# Designing a minibinder against an archaeal FeS cluster biogenesis protein

The target is an FeS cluster biogenesis domain-containing protein from a Thermoprotei archaeon.

Target sequence: MKVEASREFLEELAKRNVKAVRVRLVEEVHEWTMCCAGDACVVVPKVVVEEGAGERLRFQVDGLEVYVSDEVASRAEGVIKLVVERGELRVIGVRLEAAYDVKSAYRQELPQWS

Starting binder sequence: SLSIKEIELIIAEGHKKSKKEEIKEFAREVVKRVLEEDVSKKELKNMLERVYKMLVKEVKSPEEKEELKHAFLQLIAQVFLFYDNPQ

The two are predicted to dock like this:
């Protein structure tokens, strides 16, 4: 696995005087009200970039230390690229799957199919 | 705007996809359009909610409602995934 960074990414971290980042996998849970109460959850994995060290795998990219968690590395598709998208630090090249979980709505007021 | 309505109509067609790869390809198109129109994640969630509520009113049997719910949640999951994780 290789790690790359866009020029914009490196410039942004230089402005912040940041010399190390870590790349982790987190799950965001989005509650979805299909009727009137939360009766479904959409679980979306997100690859996040945080300032600082802390993960097991270490890489060097143009003077920046990049630490990568095992979860991200196991899902990498050869090269991961650190980029800036719409003002946010983002990661390209990680294979991800989203999921959803549905609770039965036996509450009187909120049947899923009514 | 017309662009928002066009995106909502595209989302409404997406619930008909049953194959995982078809759902993924469709979600990529939705996200491409949403990002081109500078639609926020909050706005995207509201659009998805409006489309679902419209669709569920046209379905009569409990079995069809359950199928719609699962198909639409699969689409929502892929849309949020691609919105949050660029290609």
């Amino acid at each position: 696995m290789k790690v790359e960074a866009s020029r914009e990414f490196l410039e942004e971290l230089a402005k912040r005087n940041v010399k190390a980042v870590r790349v982790r996998l987190v799950e965001e849970v989005h509650e979805w009200t299909m009727c009137c109460a939360g009766d479904a959850c959409v679980v979306v994995p997100k690859v996040v970039v945080e300032e600082g060290a802390g993960e097991r795998l270490r890489f060097q990219v143009d003077g920046l230390e990049v630490y990568v968690s095992d979860e991200v590395a196991s899902r990498a598709e050869g090269v991961i690229k650190l980029v800036v998208e719409r003002g946010e630090l983002r990661v390209i090249g990680v294979r991800l799957e989203a999921a959803y979980d549905v609770k039965s709505a036996y509450r009187q007021e909120l049947p899923q199919w009514s | 705007s017309l662009s928002i309505k066009e995106i909502e109509l595209i989302i409404a067609e997406g619930h008909k996809k049953s194959k995982k790869e078809e759902i993924k390809e469709f979600a990529r198109e939705v996200v491409k359009r949403v990002l081109e129109e500078d639609v926020s994640k909050k706005e995207l969630k509201n659009m998805l909610e409006r489309v679902y509520k419209m669709l569920v009113k046209e379905v009569k049997s409990p079995e069809e409602k359950e199928e719609l719910k699962h198909a639409f949640l699969q689409l929502i999951a892929q849309v949020f995934l691609f919105y949050d994780n660029p290609q």

All structures and binding outcomes described here are predicted by computation, not measured in a laboratory.

## p.Leu73Arg/p.Asn85Gln

How does the binder fare with arginine at 73, in helix 4, and glutamine at 85, in the following loop? This candidate underperforms the starting design in silico.

Leu73 rests against the target's Met34, Ala40 and Tyr100. Arginine forms a salt bridge with Asp39 and touches Ala40 and Val102, but leaves Met34 and Tyr100. Asn85 hydrogen-bonds to the target backbone at Pro45 and Val47, whereas the longer glutamine bonds to that of Val94. The whole binder also shifts, so neither mutation can be singled out. Both are dropped.

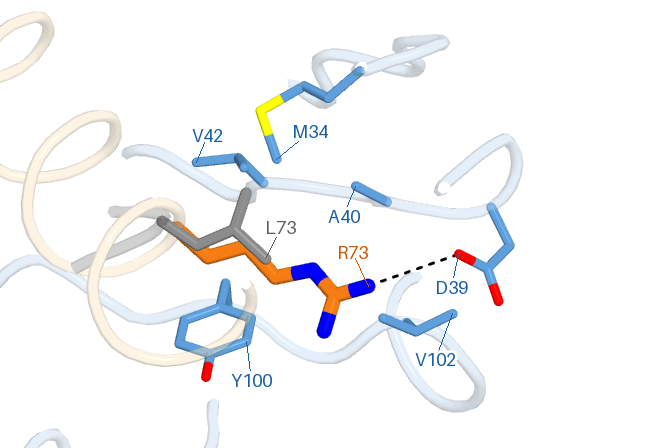
Close-up of p.Leu73Arg near Met34, Asp39, Ala40 and Tyr100, with the old side chain gray, the new one orange and target residues blue. Each close-up shows one of several predicted models, with close polar atoms joined by dashes; the discussion ignores those that don't recur across predictions.

## p.Lys41Glu/p.Lys69Arg

What if Lys41 in helix 3 reverses its charge while Lys69 in helix 4 becomes arginine? The pair underperforms in silico, and the starting design stays.

Lys41 forms a salt bridge with the target's Glu28. Glutamate hydrogen-bonds to His30 but puts negative charge beside Glu28, a plausible source of the loss. Arg69 settles against the target's Ala37 and Val102, where lysine only grazed Met34 and Val102.

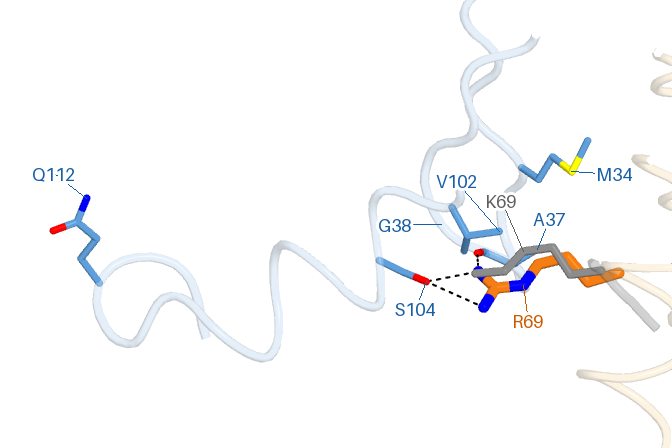
The p.Lys69Arg site, with target residues including Met34, Ala37 and Val102.

## p.Lys32Glu/p.Tyr52Phe

Does it matter if Lys32 in helix 2 turns acidic and Tyr52 in helix 3 loses its hydroxyl? In silico, the candidate roughly matches the starting design, and it is not adopted.

Neither residue at binder position 32 has a lasting contact with the target. Phe52 lies against the target's Met34 just as tyrosine does, suggesting that the ring is enough for this contact.

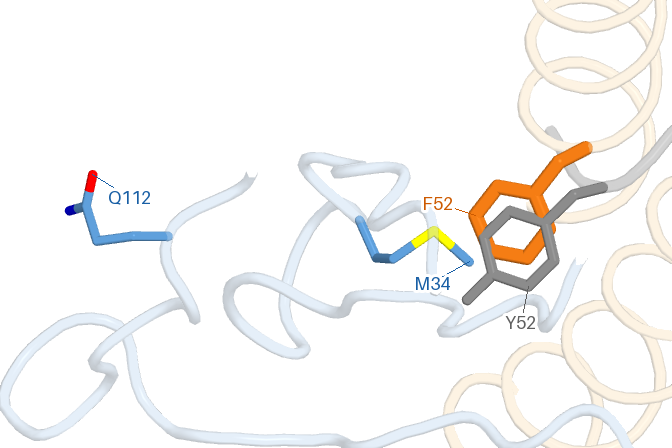
The p.Tyr52Phe site, with the target's Met34 and Gln112.

## p.Lys41Arg/p.Phe80His

What comes of arginine at 41 together with histidine at 80, in helix 4? The result underperforms in silico by a wide margin and is discarded.

Phe80 nestles among the target's His30, Trp32 and Val44. The smaller, more polar histidine loses Trp32. Arg41, though still positive, gives up the Glu28 salt bridge and merely brushes His30. The binder's Leu48 also leaves Trp32, and Lys20 loses its salt bridge to Glu97, so the disturbance reaches beyond the mutated sites.

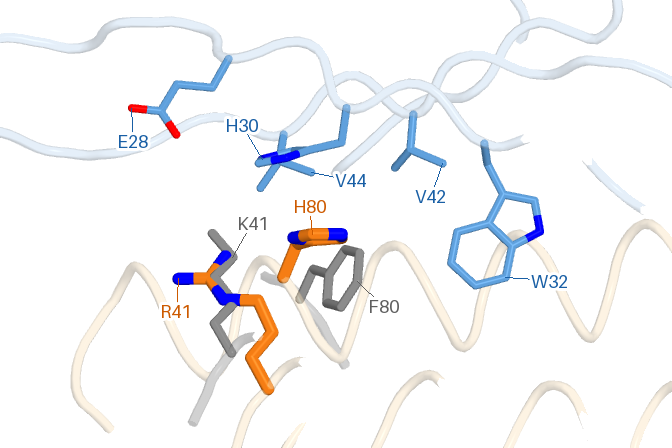
Mutations p.Phe80His and p.Lys41Arg, shown with the target's Glu28, His30, Trp32 and Val44.

## p.Asp84Leu

How does leucine compare with aspartate near the end of helix 4? It outperforms the starting design in silico, making this candidate the best design so far.

Asp84 touches the target's Lys46 but sits close to the equally negative Glu28. Leucine removes that like-charge pairing, keeps Lys46 and a backbone hydrogen bond with Arg90, and adds contact with Val44, which the binder's Phe80 now leaves. Less repulsion and a nonpolar side chain against valine probably explain the gain.

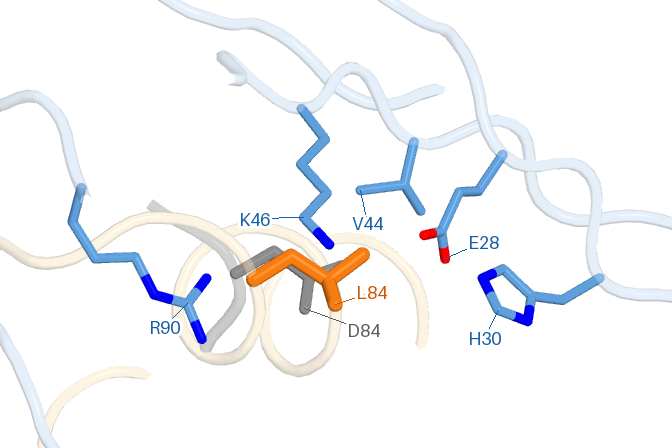
The p.Asp84Leu site, with the target's Glu28, Val44, Lys46 and Arg90.

## p.Phe80Glu

Can glutamate stand in for the ring at 80? In silico it severely underperforms the best design so far, so phenylalanine stays.

Phe80 here leans on the target's His30 and Trp32. With glutamate, no reliable binding arrangement is predicted, leaving no new contacts to interpret. Burying a charge in this largely aromatic setting is likely to be costly.

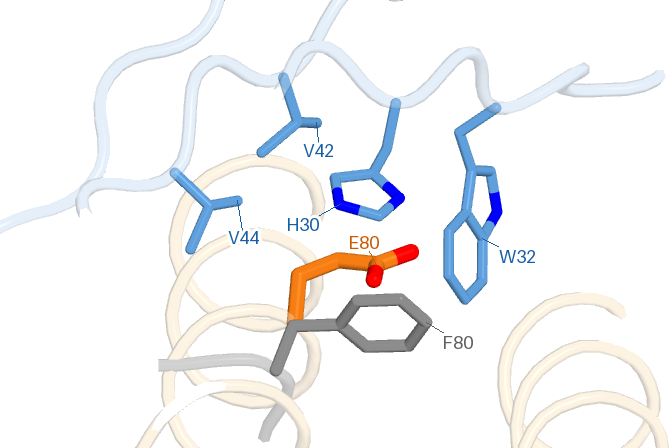
The p.Phe80Glu site, with the target's His30, Trp32, Val42 and Val44.

## p.Arg33Ile/p.Lys45Arg

What happens with isoleucine at 33 in helix 2 and arginine at 45 in helix 3? This candidate outperforms the best design so far in silico, and both mutations are carried forward.

Position 33 of the binder has no persistent target contact either way. Arg45, like lysine, hydrogen-bonds to the backbone of the target's Glu31 and lies against Trp32. Elsewhere, the binder's Phe80 regains Val44 and Lys41 stops touching His30. These small differences do not clearly explain the gain or reveal which mutation supplies it.

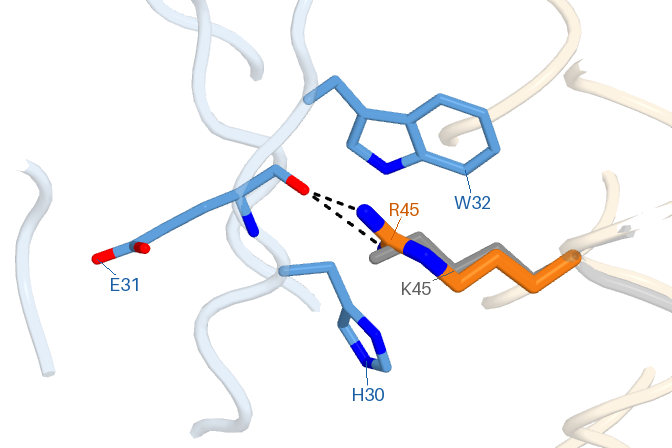
The p.Lys45Arg site, with the target's His30, Glu31 and Trp32.

## p.Leu48Met/p.Gln74Glu

And methionine at 48 in helix 3, combined with glutamate at 74 in helix 4? Together they outperform the best design so far in silico, and both are kept.

Each retains its predecessor's partner on the target: Trp32 for Met48 and Tyr100 for Glu74. The binder's Leu35 loses a backbone hydrogen bond with Arg86. Flexible methionine may fit the tryptophan ring more closely, but the contacts leave the gain unexplained, and neither mutation is tested alone.

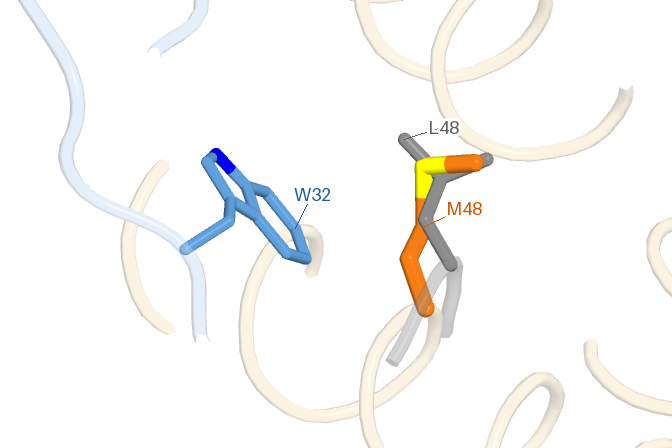
The p.Leu48Met site beside the target's Trp32.

## p.Phe80Thr/p.Tyr83Trp

What if helix 4 gets a smaller side chain at 80 and a larger one at 83? The candidate underperforms heavily in silico and is set aside.

Thr80 reaches the target's His30 and Val44 but not Trp32. Tyr83 has no regular target partner, and tryptophan only skims Arg86. The binder's Lys41 also loses its Glu28 salt bridge, and Ile76 leaves Val42. This pair alone cannot show how the cost divides.

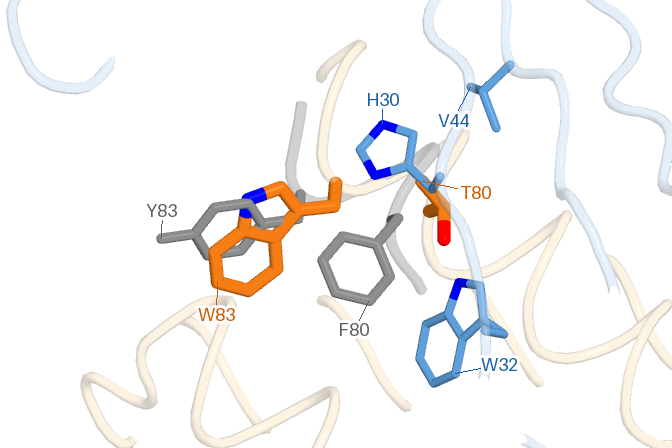
Mutations p.Phe80Thr and p.Tyr83Trp, shown with the target's His30, Trp32 and Val44.

## p.Leu73Gln

How does an uncharged polar side chain do at 73? Glutamine greatly underperforms leucine in silico, so Leu73 remains.

Of leucine's target partners, Met34, Ala40 and Tyr100, glutamine keeps only Tyr100. The binder's Lys69 and Ile76 also lose Met34 and Val42, respectively, and a new salt bridge from Asp38 to the target's Arg86 does not compensate. Taken with the earlier arginine candidate, this suggests that the patch prefers a hydrophobic side chain.

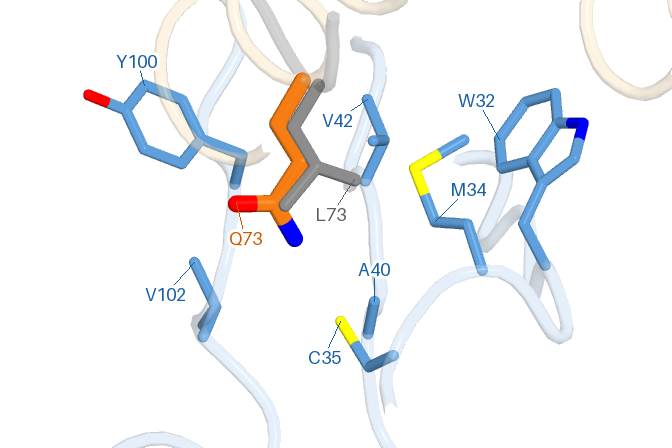
The p.Leu73Gln site, with target residues including Met34, Ala40, Val42 and Tyr100.

## p.Phe80Thr

What does threonine at 80 do by itself? It underperforms in silico, though less sharply than with p.Tyr83Trp, and is not kept.

The short side chain holds on to the target's Val44 but loses His30 and Trp32, probably because it cannot span the space a phenyl ring fills. The milder loss suggests that Trp83 adds a cost of its own in the earlier pair.

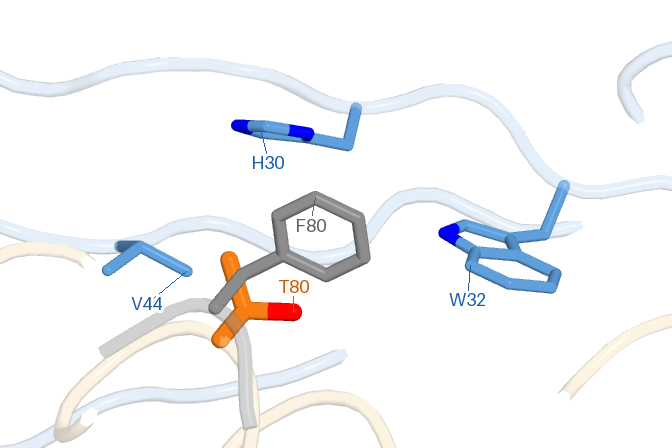
The p.Phe80Thr site, with the target's His30, Trp32 and Val44.

## p.Glu49Tyr

Does an aromatic ring at 49, in helix 3, change anything? The candidate performs about level with the best design so far in silico, and glutamate is retained.

Glu49 lies against the target's Trp32. Tyrosine keeps that contact and adds Thr33, while the binder's Leu35 recovers its backbone hydrogen bond with Arg86. Extra contacts do not necessarily improve predicted binding.

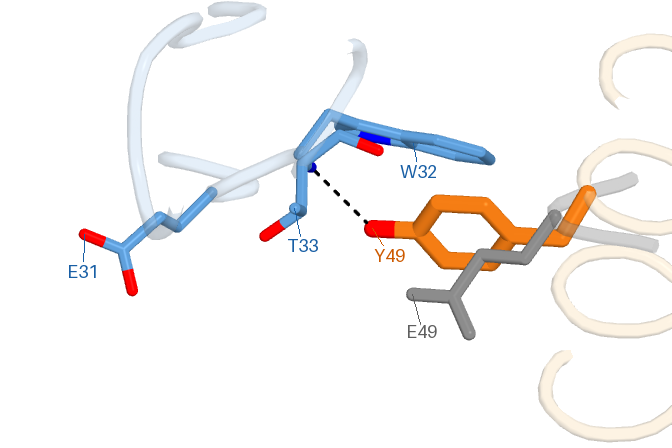
The p.Glu49Tyr site, with the target's Glu31, Trp32 and Thr33.

## p.Leu81Tyr

How does tyrosine fare at 81, in helix 4? Here it underperforms drastically in silico and is dropped.

Leu81 fits among the target's Val44, Pro45, Leu96, Glu97 and Ala98. Tyrosine loses Pro45 and Glu97, and the binder's nearby Asn85 loses both Leu96 and its hydrogen bond to the Val47 backbone. The bulky, rigid ring seems to fit poorly and unsettle the adjoining loop.

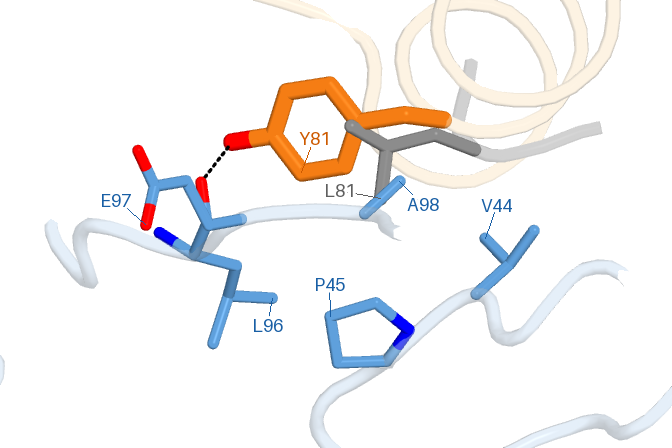
The p.Leu81Tyr site, with the target's Val44, Pro45, Leu96, Glu97 and Ala98.

## p.Glu49Tyr/p.Tyr83Trp

What follows when tyrosine at 49 is joined by tryptophan at 83? In silico, the combination strongly underperforms, leaving the best design so far unchanged.

Tyr49 still touches the target's Trp32, Trp83 finds no stable partner, and the binder's Leu81 loses Glu97. Because p.Glu49Tyr alone is about neutral, suspicion again falls on Trp83. The contacts hardly account for so large a loss; an effect on the binder's own packing is one possibility.

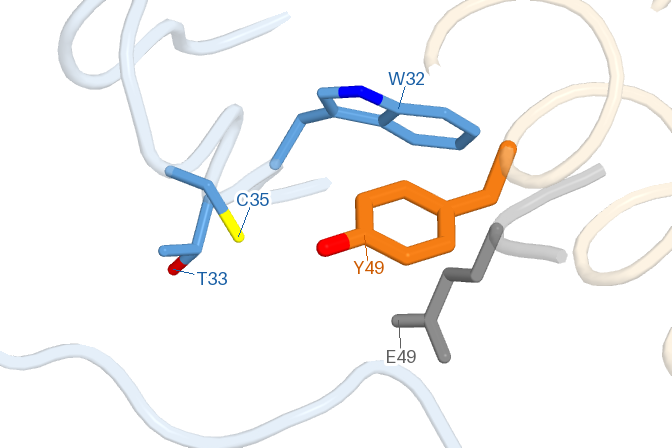
The p.Glu49Tyr site in this candidate, with the target's Trp32, Thr33 and Cys35.

## p.Glu49Lys

What about a positive charge at 49? Lysine underperforms glutamate in silico and is not taken forward.

It makes only glancing contact with the target's Trp32, and the binder's Ile76 slips off Val42. Since neutral tyrosine is tolerated, a negative charge seems unnecessary here. Staying against Trp32, as both glutamate and tyrosine do, may matter more.

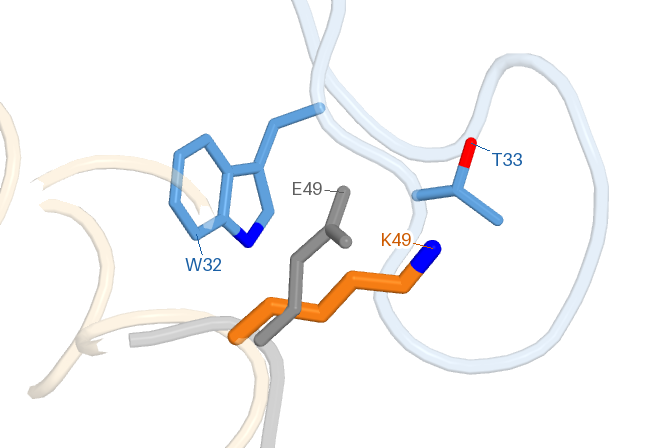
The p.Glu49Lys site, with the target's Trp32 and Thr33.

## p.Arg45Leu/p.Phe80Asn

How do leucine at 45 and asparagine at 80 work together? They underperform in silico by a long way, and neither is kept.

Leucine cannot supply Arg45's side-chain hydrogen bond to the target's Glu31 backbone, and it leaves Trp32 too. Asn80 retains only Val44. The binder's Met48 also loses Trp32 and Ile76 loses Val42. Although Leu73 now reaches Trp32, much of the packing around that ring is gone, a likely reason for the loss.

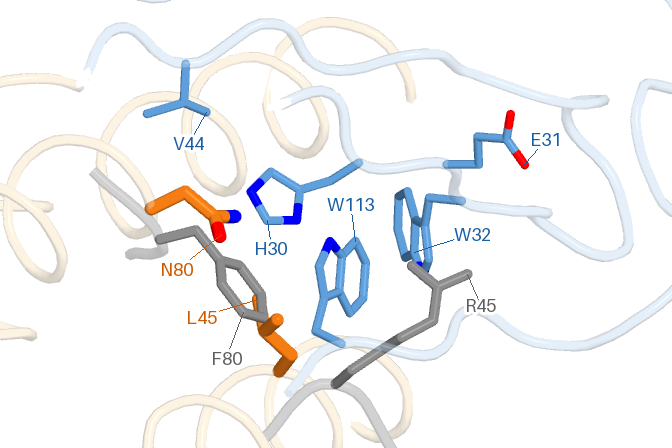
Mutations p.Phe80Asn and p.Arg45Leu, shown with the target's His30, Glu31, Trp32 and Val44.

## p.Leu35Gln/p.Phe80Trp

What is the effect of glutamine at 35, in helix 2, with a larger ring at 80? This candidate substantially underperforms in silico and is discarded.

Leucine and glutamine at 35 both only graze the target's Arg86. Trp80 keeps His30 and Val44 but loses Trp32, as histidine, threonine and asparagine do. Aromatic character alone therefore appears insufficient, although Gln35 may share the responsibility.

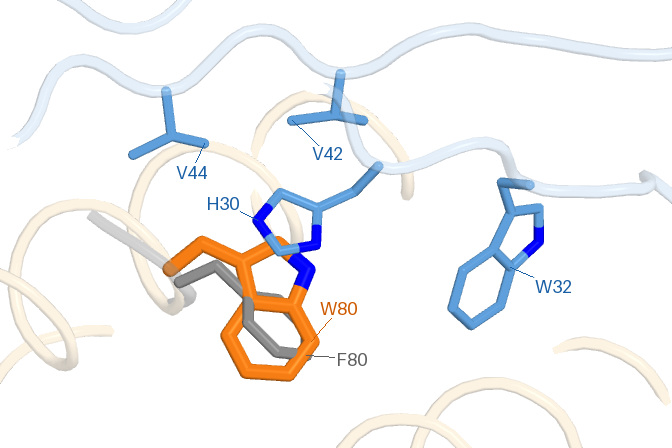
The p.Phe80Trp site, with the target's His30, Trp32, Val42 and Val44.

## The final design

The best design overall carries p.Arg33Ile/p.Lys45Arg/p.Leu48Met/p.Gln74Glu/p.Asp84Leu. It far outperforms the starting design in silico, and its interface is predicted with confidence.

Final binder sequence: SLSIKEIELIIAEGHKKSKKEEIKEFAREVVKIVLEEDVSKKELRNMMERVYKMLVKEVKSPEEKEELKHAFLELIAQVFLFYLNPQ

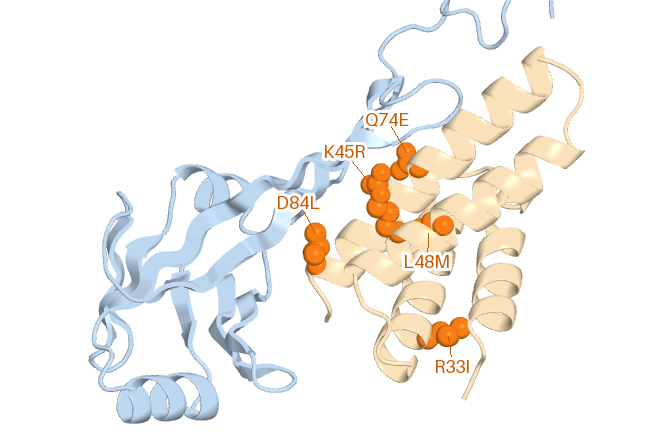
The final complex, with the target pale blue, the binder pale orange and side chains that differ from the start as orange spheres.

## What this target wants from a binder

The predictions favor nonpolar side chains of the right size along helix 4: Leu73 against the target's Met34, Ala40 and Tyr100; Phe80 against His30, Trp32 and Val44; and Leu81 between Val44 and Leu96. At 84, near the target's Glu28 and Val44, they favor leucine over aspartate.

They also favor keeping the target's Trp32 surrounded, here by the binder's Arg45, Met48, Glu49, Ile76 and Phe80. Position 49 accepts glutamate or tyrosine, and 52 appears to accept phenylalanine or tyrosine against Met34.

Polar contacts complete the modelled interface. The binder's Lys41 pairs with Glu28, Lys20 and Lys24 pair with Glu97, and His70 hydrogen-bonds to Tyr100. Arg45 and Asn85 bond to the target's backbone.

The predictions argue against polar residues at 73, any tested replacement for Phe80, tyrosine at 81, lysine at 49 and negative charge near the target's Glu28. They also disfavor tryptophan at 83, even though that position scarcely meets the target.